User: My target is a DUF427 domain-containing protein from Paracoccaceae: MTDASDHTGLDLTIRPAEGKWVAYTGGAIYAETSAAIELVAGDLPPVIFFPRADVAMAFFDRSSKATHAPGMGEATHFSIDAKSKVLDSAALSYEAPEAGAEAIRDYVTFNTDVVTVEKH

My starting nanobody is: QVQLVESGGGLVQAGGSLRLSCAVSGRGSSRYDMGWFRQAPGKEREFVATISLRFAETLYADSVKGRFTISRDTAKNMVFLQMNSLKIEDTALYYCAVGRPRYFVGDWDEEDVDYWGQGTQVTVSS

Predicted complex (target, then binder):
Amino acid sequence: MTDASDHTGLDLTIRPAEGKWVAYTGGAIYAETSAAIELVAGDLPPVIFFPRADVAMAFFDRSSKATHAPGMGEATHFSIDAKSKVLDSAALSYEAPEAGAEAIRDYVTFNTDVVTVEKH
Amino acid sequence: QVQLVESGGGLVQAGGSLRLSCAVSGRGSSRYDMGWFRQAPGKEREFVATISLRFAETLYADSVKGRFTISRDTAKNMVFLQMNSLKIEDTALYYCAVGRPRYFVGDWDEEDVDYWGQGTQVTVSS
């Protein structure tokens, strides 16, 4: 009998991210903070979440894309209206997180395929 | 080398259900995002659903939303596709696929796939 098989997802850890973090692309900074949160799942690199107050939300448009992550809830997706182009699927946020993920409510994380996220 | 073995295809009446399974094995095979594509006769292979390794986050093609559910069993390194309310238009060869894990679940195209299964046939009759 393997009661461990009742767990269908990875263990998730939410904790303060050390240092100063910047999200940028195309020569423009879209977020900068010393109060980032990192989300860790297993051995994978941490996912960095920026407090919404430190994100240039004026350049962001909500998209109709909706995804769901067990333990976190429904993600709201954003495009970024960059100077030269629109970056589709560039960021997401959990605006109504499940109870175990309350700490990341309204924080913003970036799609690192199109936005560079660095620790400074 | 990563190997993908699909099962669970077959003939089913419209309105019925099938569950596809895919076992993923080989060196390094536990560290992938997983998904399903399908190819109907005379058409290009199209994305059906994906589930991420990192958060088990799911994304579906619009044509299957609300009818199909993707899931995975990380301990057994398997991915599943529960197909309900099947339509004749769902008739296709269904491919299991894996790709390198991404921060976001996103739209998959064939260039995002590292390894393919051989496919399992689903035939929906009226």
């Amino acid at each position: 009998m393997t009661d461990a098989s009742d767990h269908t997802g990875l263990d998730l850890t939410i904790r303060p991210a050390e240092g100063k973090w910047v999200a940028y692309t195309g020569g423009a900074i879209y977020a900068e903070t010393s109060a980032a949160i990192e989300l860790v799942a297993g051995d994978l690199p941490p996912v960095i979440f920026f407090p919404r107050a430190d994100v240039a939300m004026a350049f962001f448009d909500r998209s109709s894309k909706a995804t769901h992550a067990p333990g976190m809830g429904e993600a709201t997706h954003f495009s970024i209206d960059a100077k030269s182009k629109v970056l589709d699927s560039a960021a997401l946020s959990y605006e109504a997180p499940e109870a175990g993920a309350e700490a990341i409510r309204d924080y913003v994380t970036f799609n690192t395929d199109v936005v560079t996220v660095e620790k400074h | 080398q990563v190997q993908l073995v699909e099962s669970g295809g077959g003939l089913v009446q419209a309105g019925g259900s099938l569950r596809l399974s895919c076992a993923v094995s080989g060196r390094g095979s536990s560290r992938y995002d997983m998904g399903w594509f399908r190819q109907a006769p005379g058409k290009e292979r199209e994305f059906v659903a994906t589930i991420s390794l990192r958060f088990a986050e799911t994304l579906y093609a619009d044509s299957v939303k609300g009818r199909f559910t993707i899931s995975r069993d990380t301990a057994k390194n398997m991915v599943f596709l529960q197909m309900n309310s099947l339509k004749i238009e769902d008739t296709a060869l269904y491919y299991c696929a894996v790709g390198r894990p991404r921060y976001f679940v996103g739209d998959w195209d064939e260039e995002d796939v590292d390894y393919w299964g051989q496919g399992t046939q689903v035939t929906v009759s009226s």

How does it sit?

Reply: All structures and binding effects here are predicted, not measured. In the binder's CDR2, L53, R54 and F55 cover a hydrophobic patch of target L12, L39, L44 and V47, while T58 pairs backbones with target H68. In CDR3, F104 lies against target A91, L92 and T109 to N111. CDR1's R31 forms a salt bridge with target D43.

User: Would R54K tighten or loosen the grip on the target?

Reply: Loosen it, by prediction. Binder R54 rests on target L44 and V47 and hydrogen-bonds to the P45 backbone. Lysine yields no reliable placement, suggesting that charge alone cannot replace arginine's longer reach and flat guanidinium group.

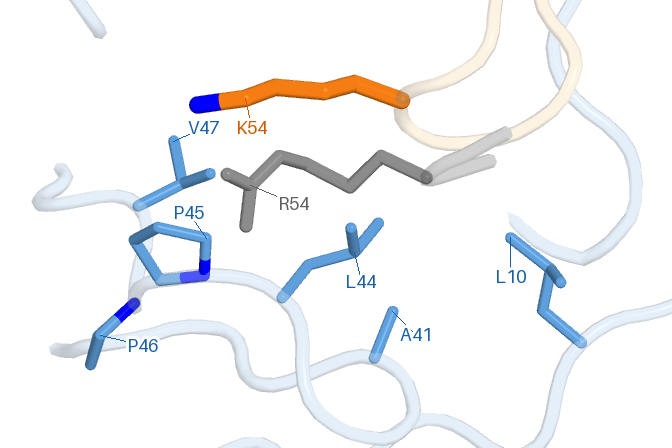
R54K beside target L44, P45 and V47, with the old side chain gray, the new orange and target residues blue. Here and below, any dashes link polar atoms that lie close in one sampled model; the text counts only contacts that most of the models share.

User: Does F55G+E57T+F104G bind more tightly or more loosely than the baseline?

Reply: Far more loosely, as modelled. Binder F55 covers target L12, L39 and V47, E57 hydrogen-bonds to target T67, and F104 occupies the patch around target L92. The variant has no dependable pose. Stripping both rings probably costs buried surface, though no mutation is isolated.

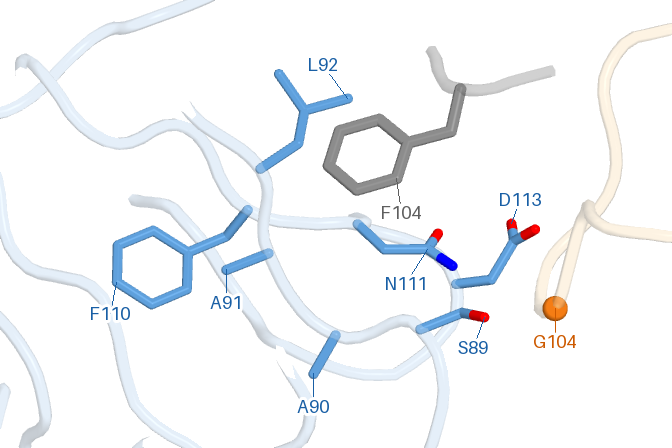
F104G laid onto the earlier pose, near target A91, L92 and F110.

User: How does L59I alter the interaction?

Reply: Predicted binding is about the same, so the baseline stays. The side chain trades target T67 for K65, and binder R72 and D73 reach target H7, with no evident net benefit.

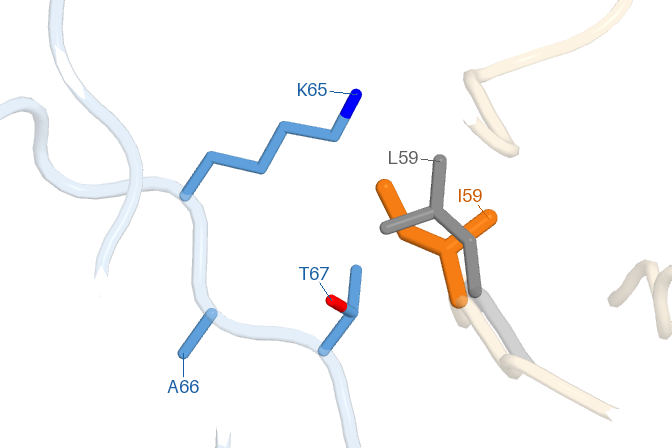
L59I beside target K65, A66 and T67.

User: True or false: Y103L+G106M binds less tightly than the baseline.

Reply: False; it is predicted to bind far more tightly and becomes the baseline. Binder L103 keeps tyrosine's contact with target V47 but drops T112, while M106 only grazes target K65 and N111. Binder L53 gains target L10, R54 gains target A41, and F55 trades target V47 for A69. CDR2 may be seated better, but neither mutation can take sole credit.

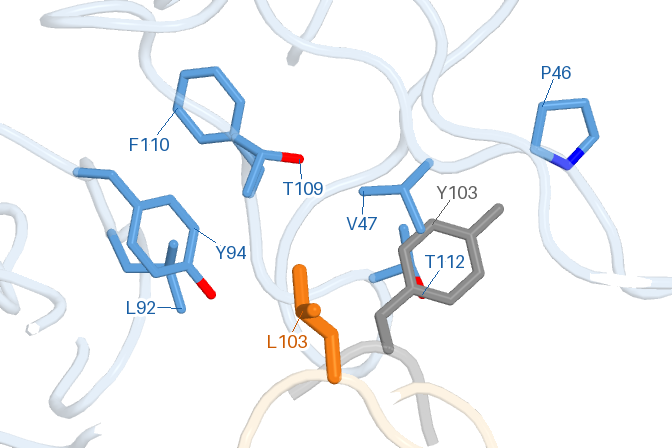
Y103L among target V47, L92 and T112.

User: Classify R54K+R102K as affinity-enhancing, affinity-reducing or neutral.

Reply: Strongly affinity-reducing, by prediction. Binder R54 now also meets target L10 and A41, whereas R102 merely brushes target D113. No convincing pose emerges. The earlier R54K step makes that mutation the likelier cause, though R102K may contribute.

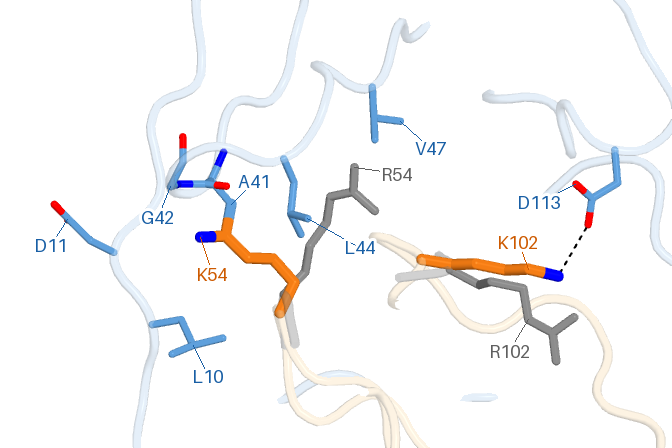
R54K+R102K with target L10, A41, L44 and D113.

User: Would L53M tighten or loosen the grip?

Reply: Loosen it greatly, in the model. Binder L53 nestles against target L10 and L44, and with methionine the binder cannot be placed reliably. This spot seems to suit leucine's branched shape rather than just any hydrophobic chain.

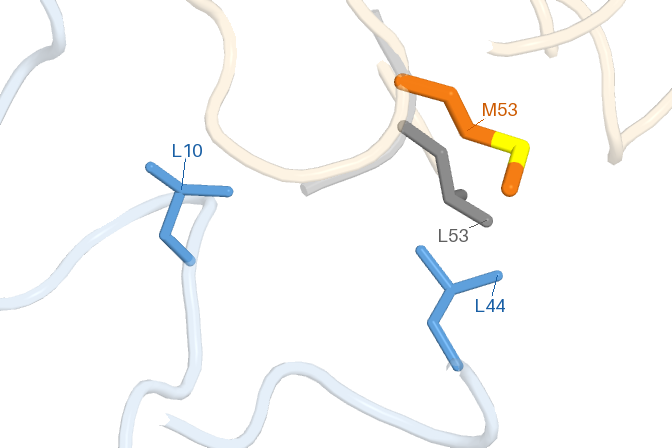
L53M beside target L10 and L44.

User: Does R31G+E57S+F104L bind more tightly or more loosely?

Reply: Much more loosely, the prediction says. Binder R31 pairs with target D43, E57 leans on target H68 and A69, and F104 spreads across the target's L92 patch. The variant's pose is uncertain; removing a charge and shrinking these side chains plausibly undermines several footholds together.

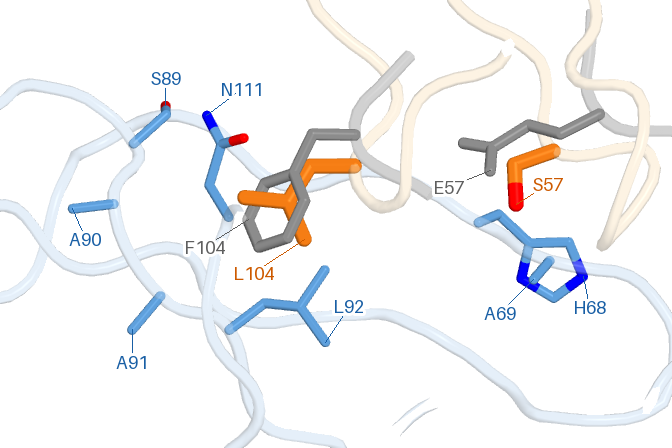
F104L+E57S near target H68, A69, A91 and L92.

User: State how R31Y+R54Y+F104W alters the interaction.

Reply: The predicted interaction is diminished. Binder Y31 touches target L10 but gives up the D43 salt bridge. Binder Y54 keeps target A41 and L44 but loses V47 and the hydrogen bonds to L10 and P45. Binder W104 gains target H77 while leaving S89 to A91. Aromatic bulk apparently fails to repay those losses.

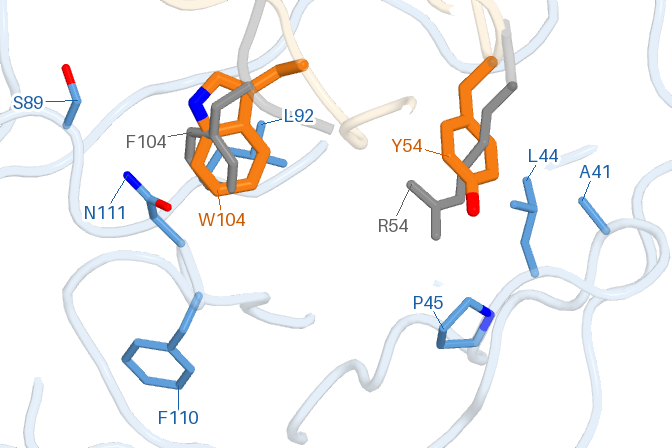
F104W+R54Y with target A41, L44, L92 and F110.

User: True or false: V105E binds less tightly than the baseline.

Reply: False; computed binding is roughly equal, and the baseline stays. Binder V105 makes a backbone hydrogen bond to target K65, while E105 instead sits near the like-charged target D113. These contacts don't explain why it is tolerated.

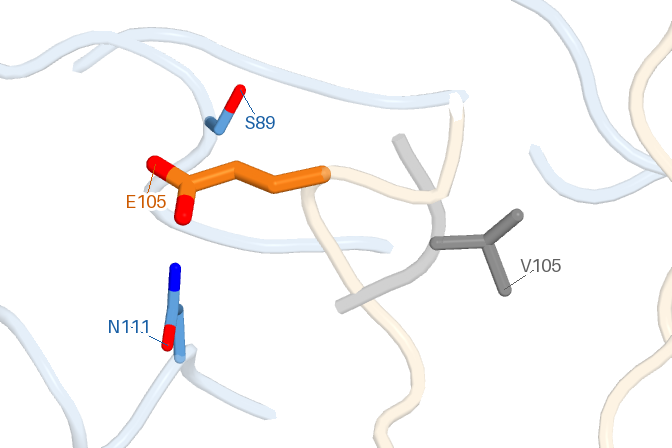
V105E near target S89 and N111, with the old binder laid onto the new pose.

User: How would you classify S52T+F55T+V105I?

Reply: Affinity-enhancing, as predicted, and it becomes the baseline. Binder I105 keeps the backbone bond to target K65 and adds contact with T67, while binder R19 gains a salt bridge to target D3. Binder T55 keeps target A69 but sheds L12, L39 and M72, and position 52 makes no lasting contact either way. Isoleucine's extra carbon may help, but the contributions cannot be separated.

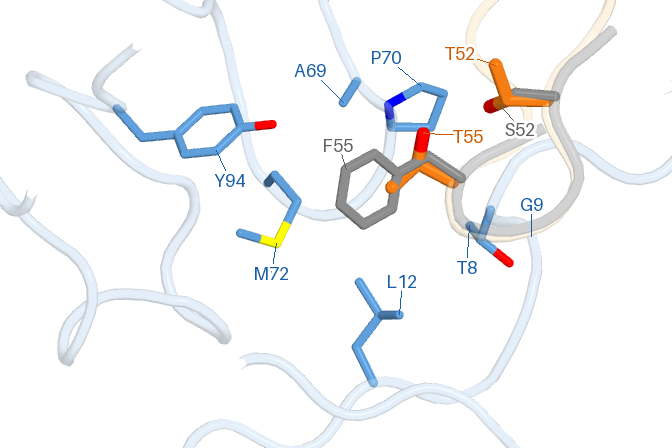
F55T+S52T near target L12, A69 and M72.

User: Would R54S+F104S tighten or loosen the grip?

Reply: Loosen it sharply, by prediction. Serine is probably too short to replace binder R54 on the target's L44 patch or binder F104 on its L92 patch, and no trustworthy pose results.

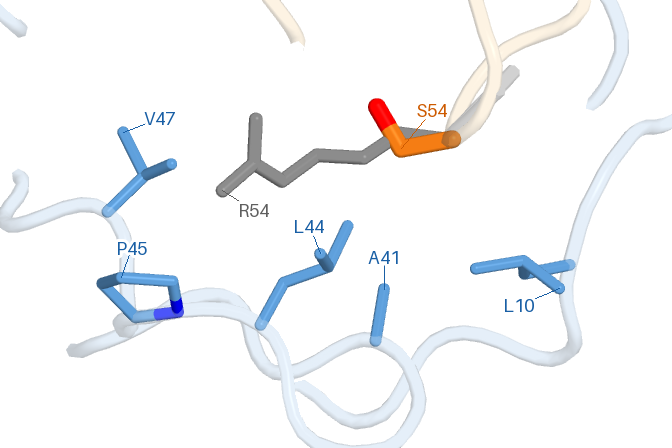
R54S laid onto the earlier pose, beside target L44, P45 and V47.

User: Does T55W+F104L bind more tightly or more loosely?

Reply: Far more loosely, as computed. Binder W55 exchanges target A69 for L12, L39, V47 and M72 and a hydrogen bond to Y94. However, binder L104 loses target A90 and T109, and the salt bridge to target D3 disappears. Either the missing ring at 104 or the bulk at 55 could be responsible.

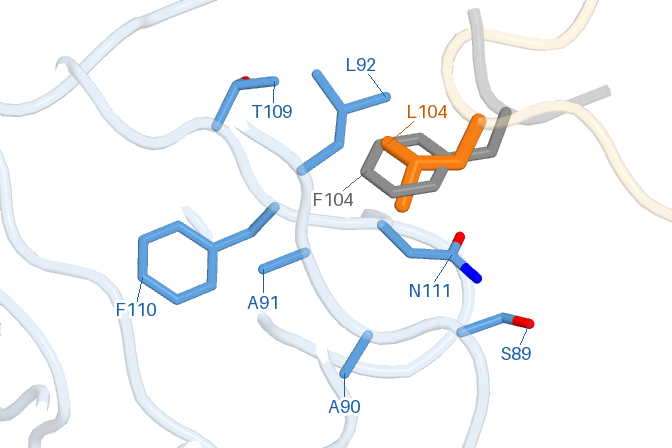
F104L among target A90, L92 and T109.

User: How does L103Y alter the interaction?

Reply: The modelled interaction is enhanced, making this the baseline. Binder L103 touches target F49 and L92; tyrosine keeps those, adds L39, V47, Y94 and T109, and hydrogen-bonds to Y94. Its ring seems to fill a hydrophobic hollow while its hydroxyl finds a partner. This restores the starting residue, so the earlier Y103L+G106M gain may come from M106, or the preference at 103 may depend on the other mutations.

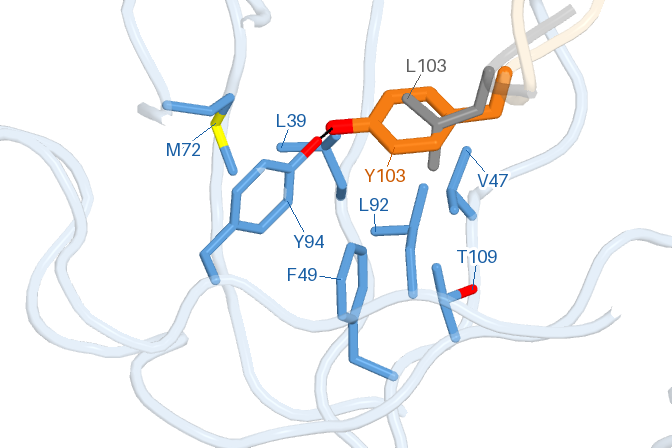
L103Y among target V47, F49, L92 and Y94.

User: True or false: L53P+R102Y binds less tightly than the baseline.

Reply: True, far less tightly by prediction. Binder L53 shares a backbone hydrogen bond with target L10, and R102 now forms a salt bridge with target D113. The variant has no credible placement. Proline lacks a backbone NH and tyrosine lacks the charge, so either could hurt.

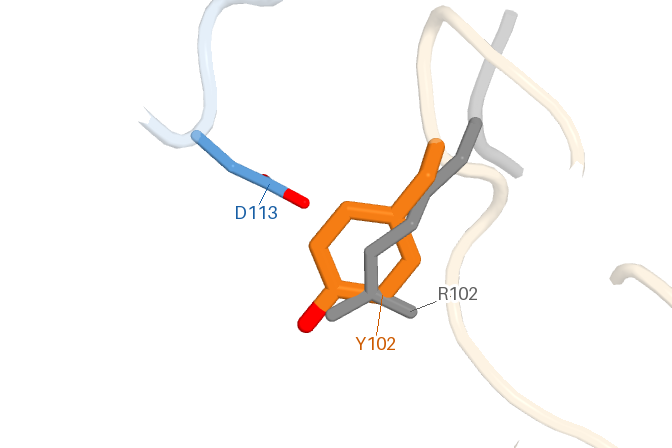
R102Y laid onto the earlier pose, beside target D113.

User: Classify R102N+I105T+M106R.

Reply: Strongly affinity-reducing, in the model. Binder N102 replaces the salt bridge to target D113 with a hydrogen bond. Binder T105 keeps its bond to target K65 but loses T67, and R106 only skims the target. Binder M106 has no stable contact, so any role it plays may lie in shaping the loop. The causes remain entangled.

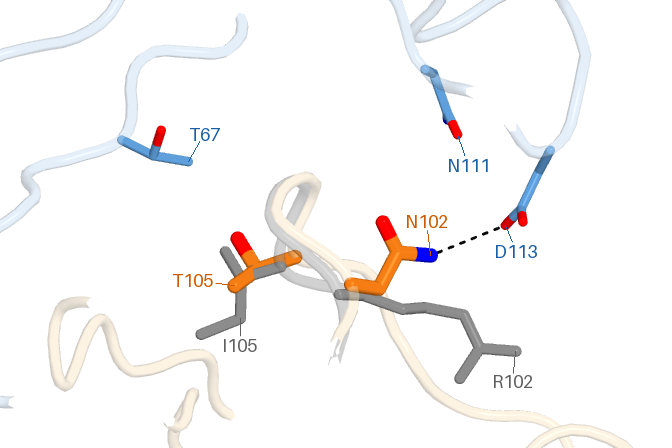
I105T+R102N near target T67, N111 and D113.

User: Which design is best overall?

Reply: The one carrying S52T+F55T+V105I+G106M, predicted to bind far more tightly than the start: QVQLVESGGGLVQAGGSLRLSCAVSGRGSSRYDMGWFRQAPGKEREFVATITLRTAETLYADSVKGRFTISRDTAKNMVFLQMNSLKIEDTALYYCAVGRPRYFIMDWDEEDVDYWGQGTQVTVSS

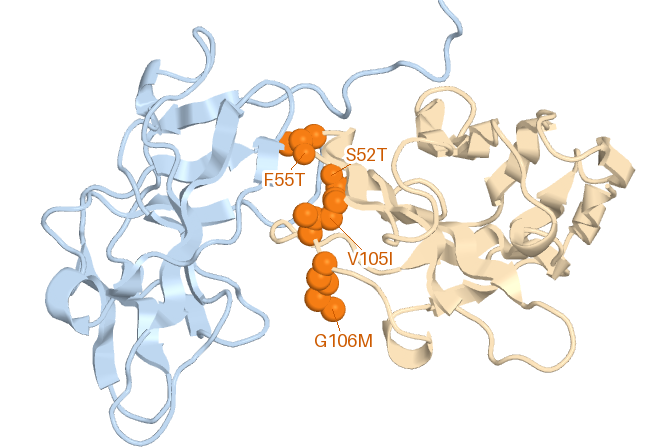
The final complex, with the target pale blue, the binder pale orange and side chains that differ from the start as orange spheres.

User: What does this target want from a binder?

Reply: In CDR2, the predictions favor branched L53 against target L10 and L44, and R54 lying across the hydrophobic patch while bonding to the target's backbone. In CDR3, they favor Y103 reaching target Y94 in the final setting, and F104 on the target's L92 patch, although F104 only ever changes alongside other residues.

With similarly mixed evidence, they favor binder R31 and R102 opposite the acidic target D43 and D113, threonines at 52 and 55, and hydrophobic I105 and M106. They disfavor even conservative swaps such as L53M and R54K, and combinations that shrink or enlarge F104 or remove those salt bridges.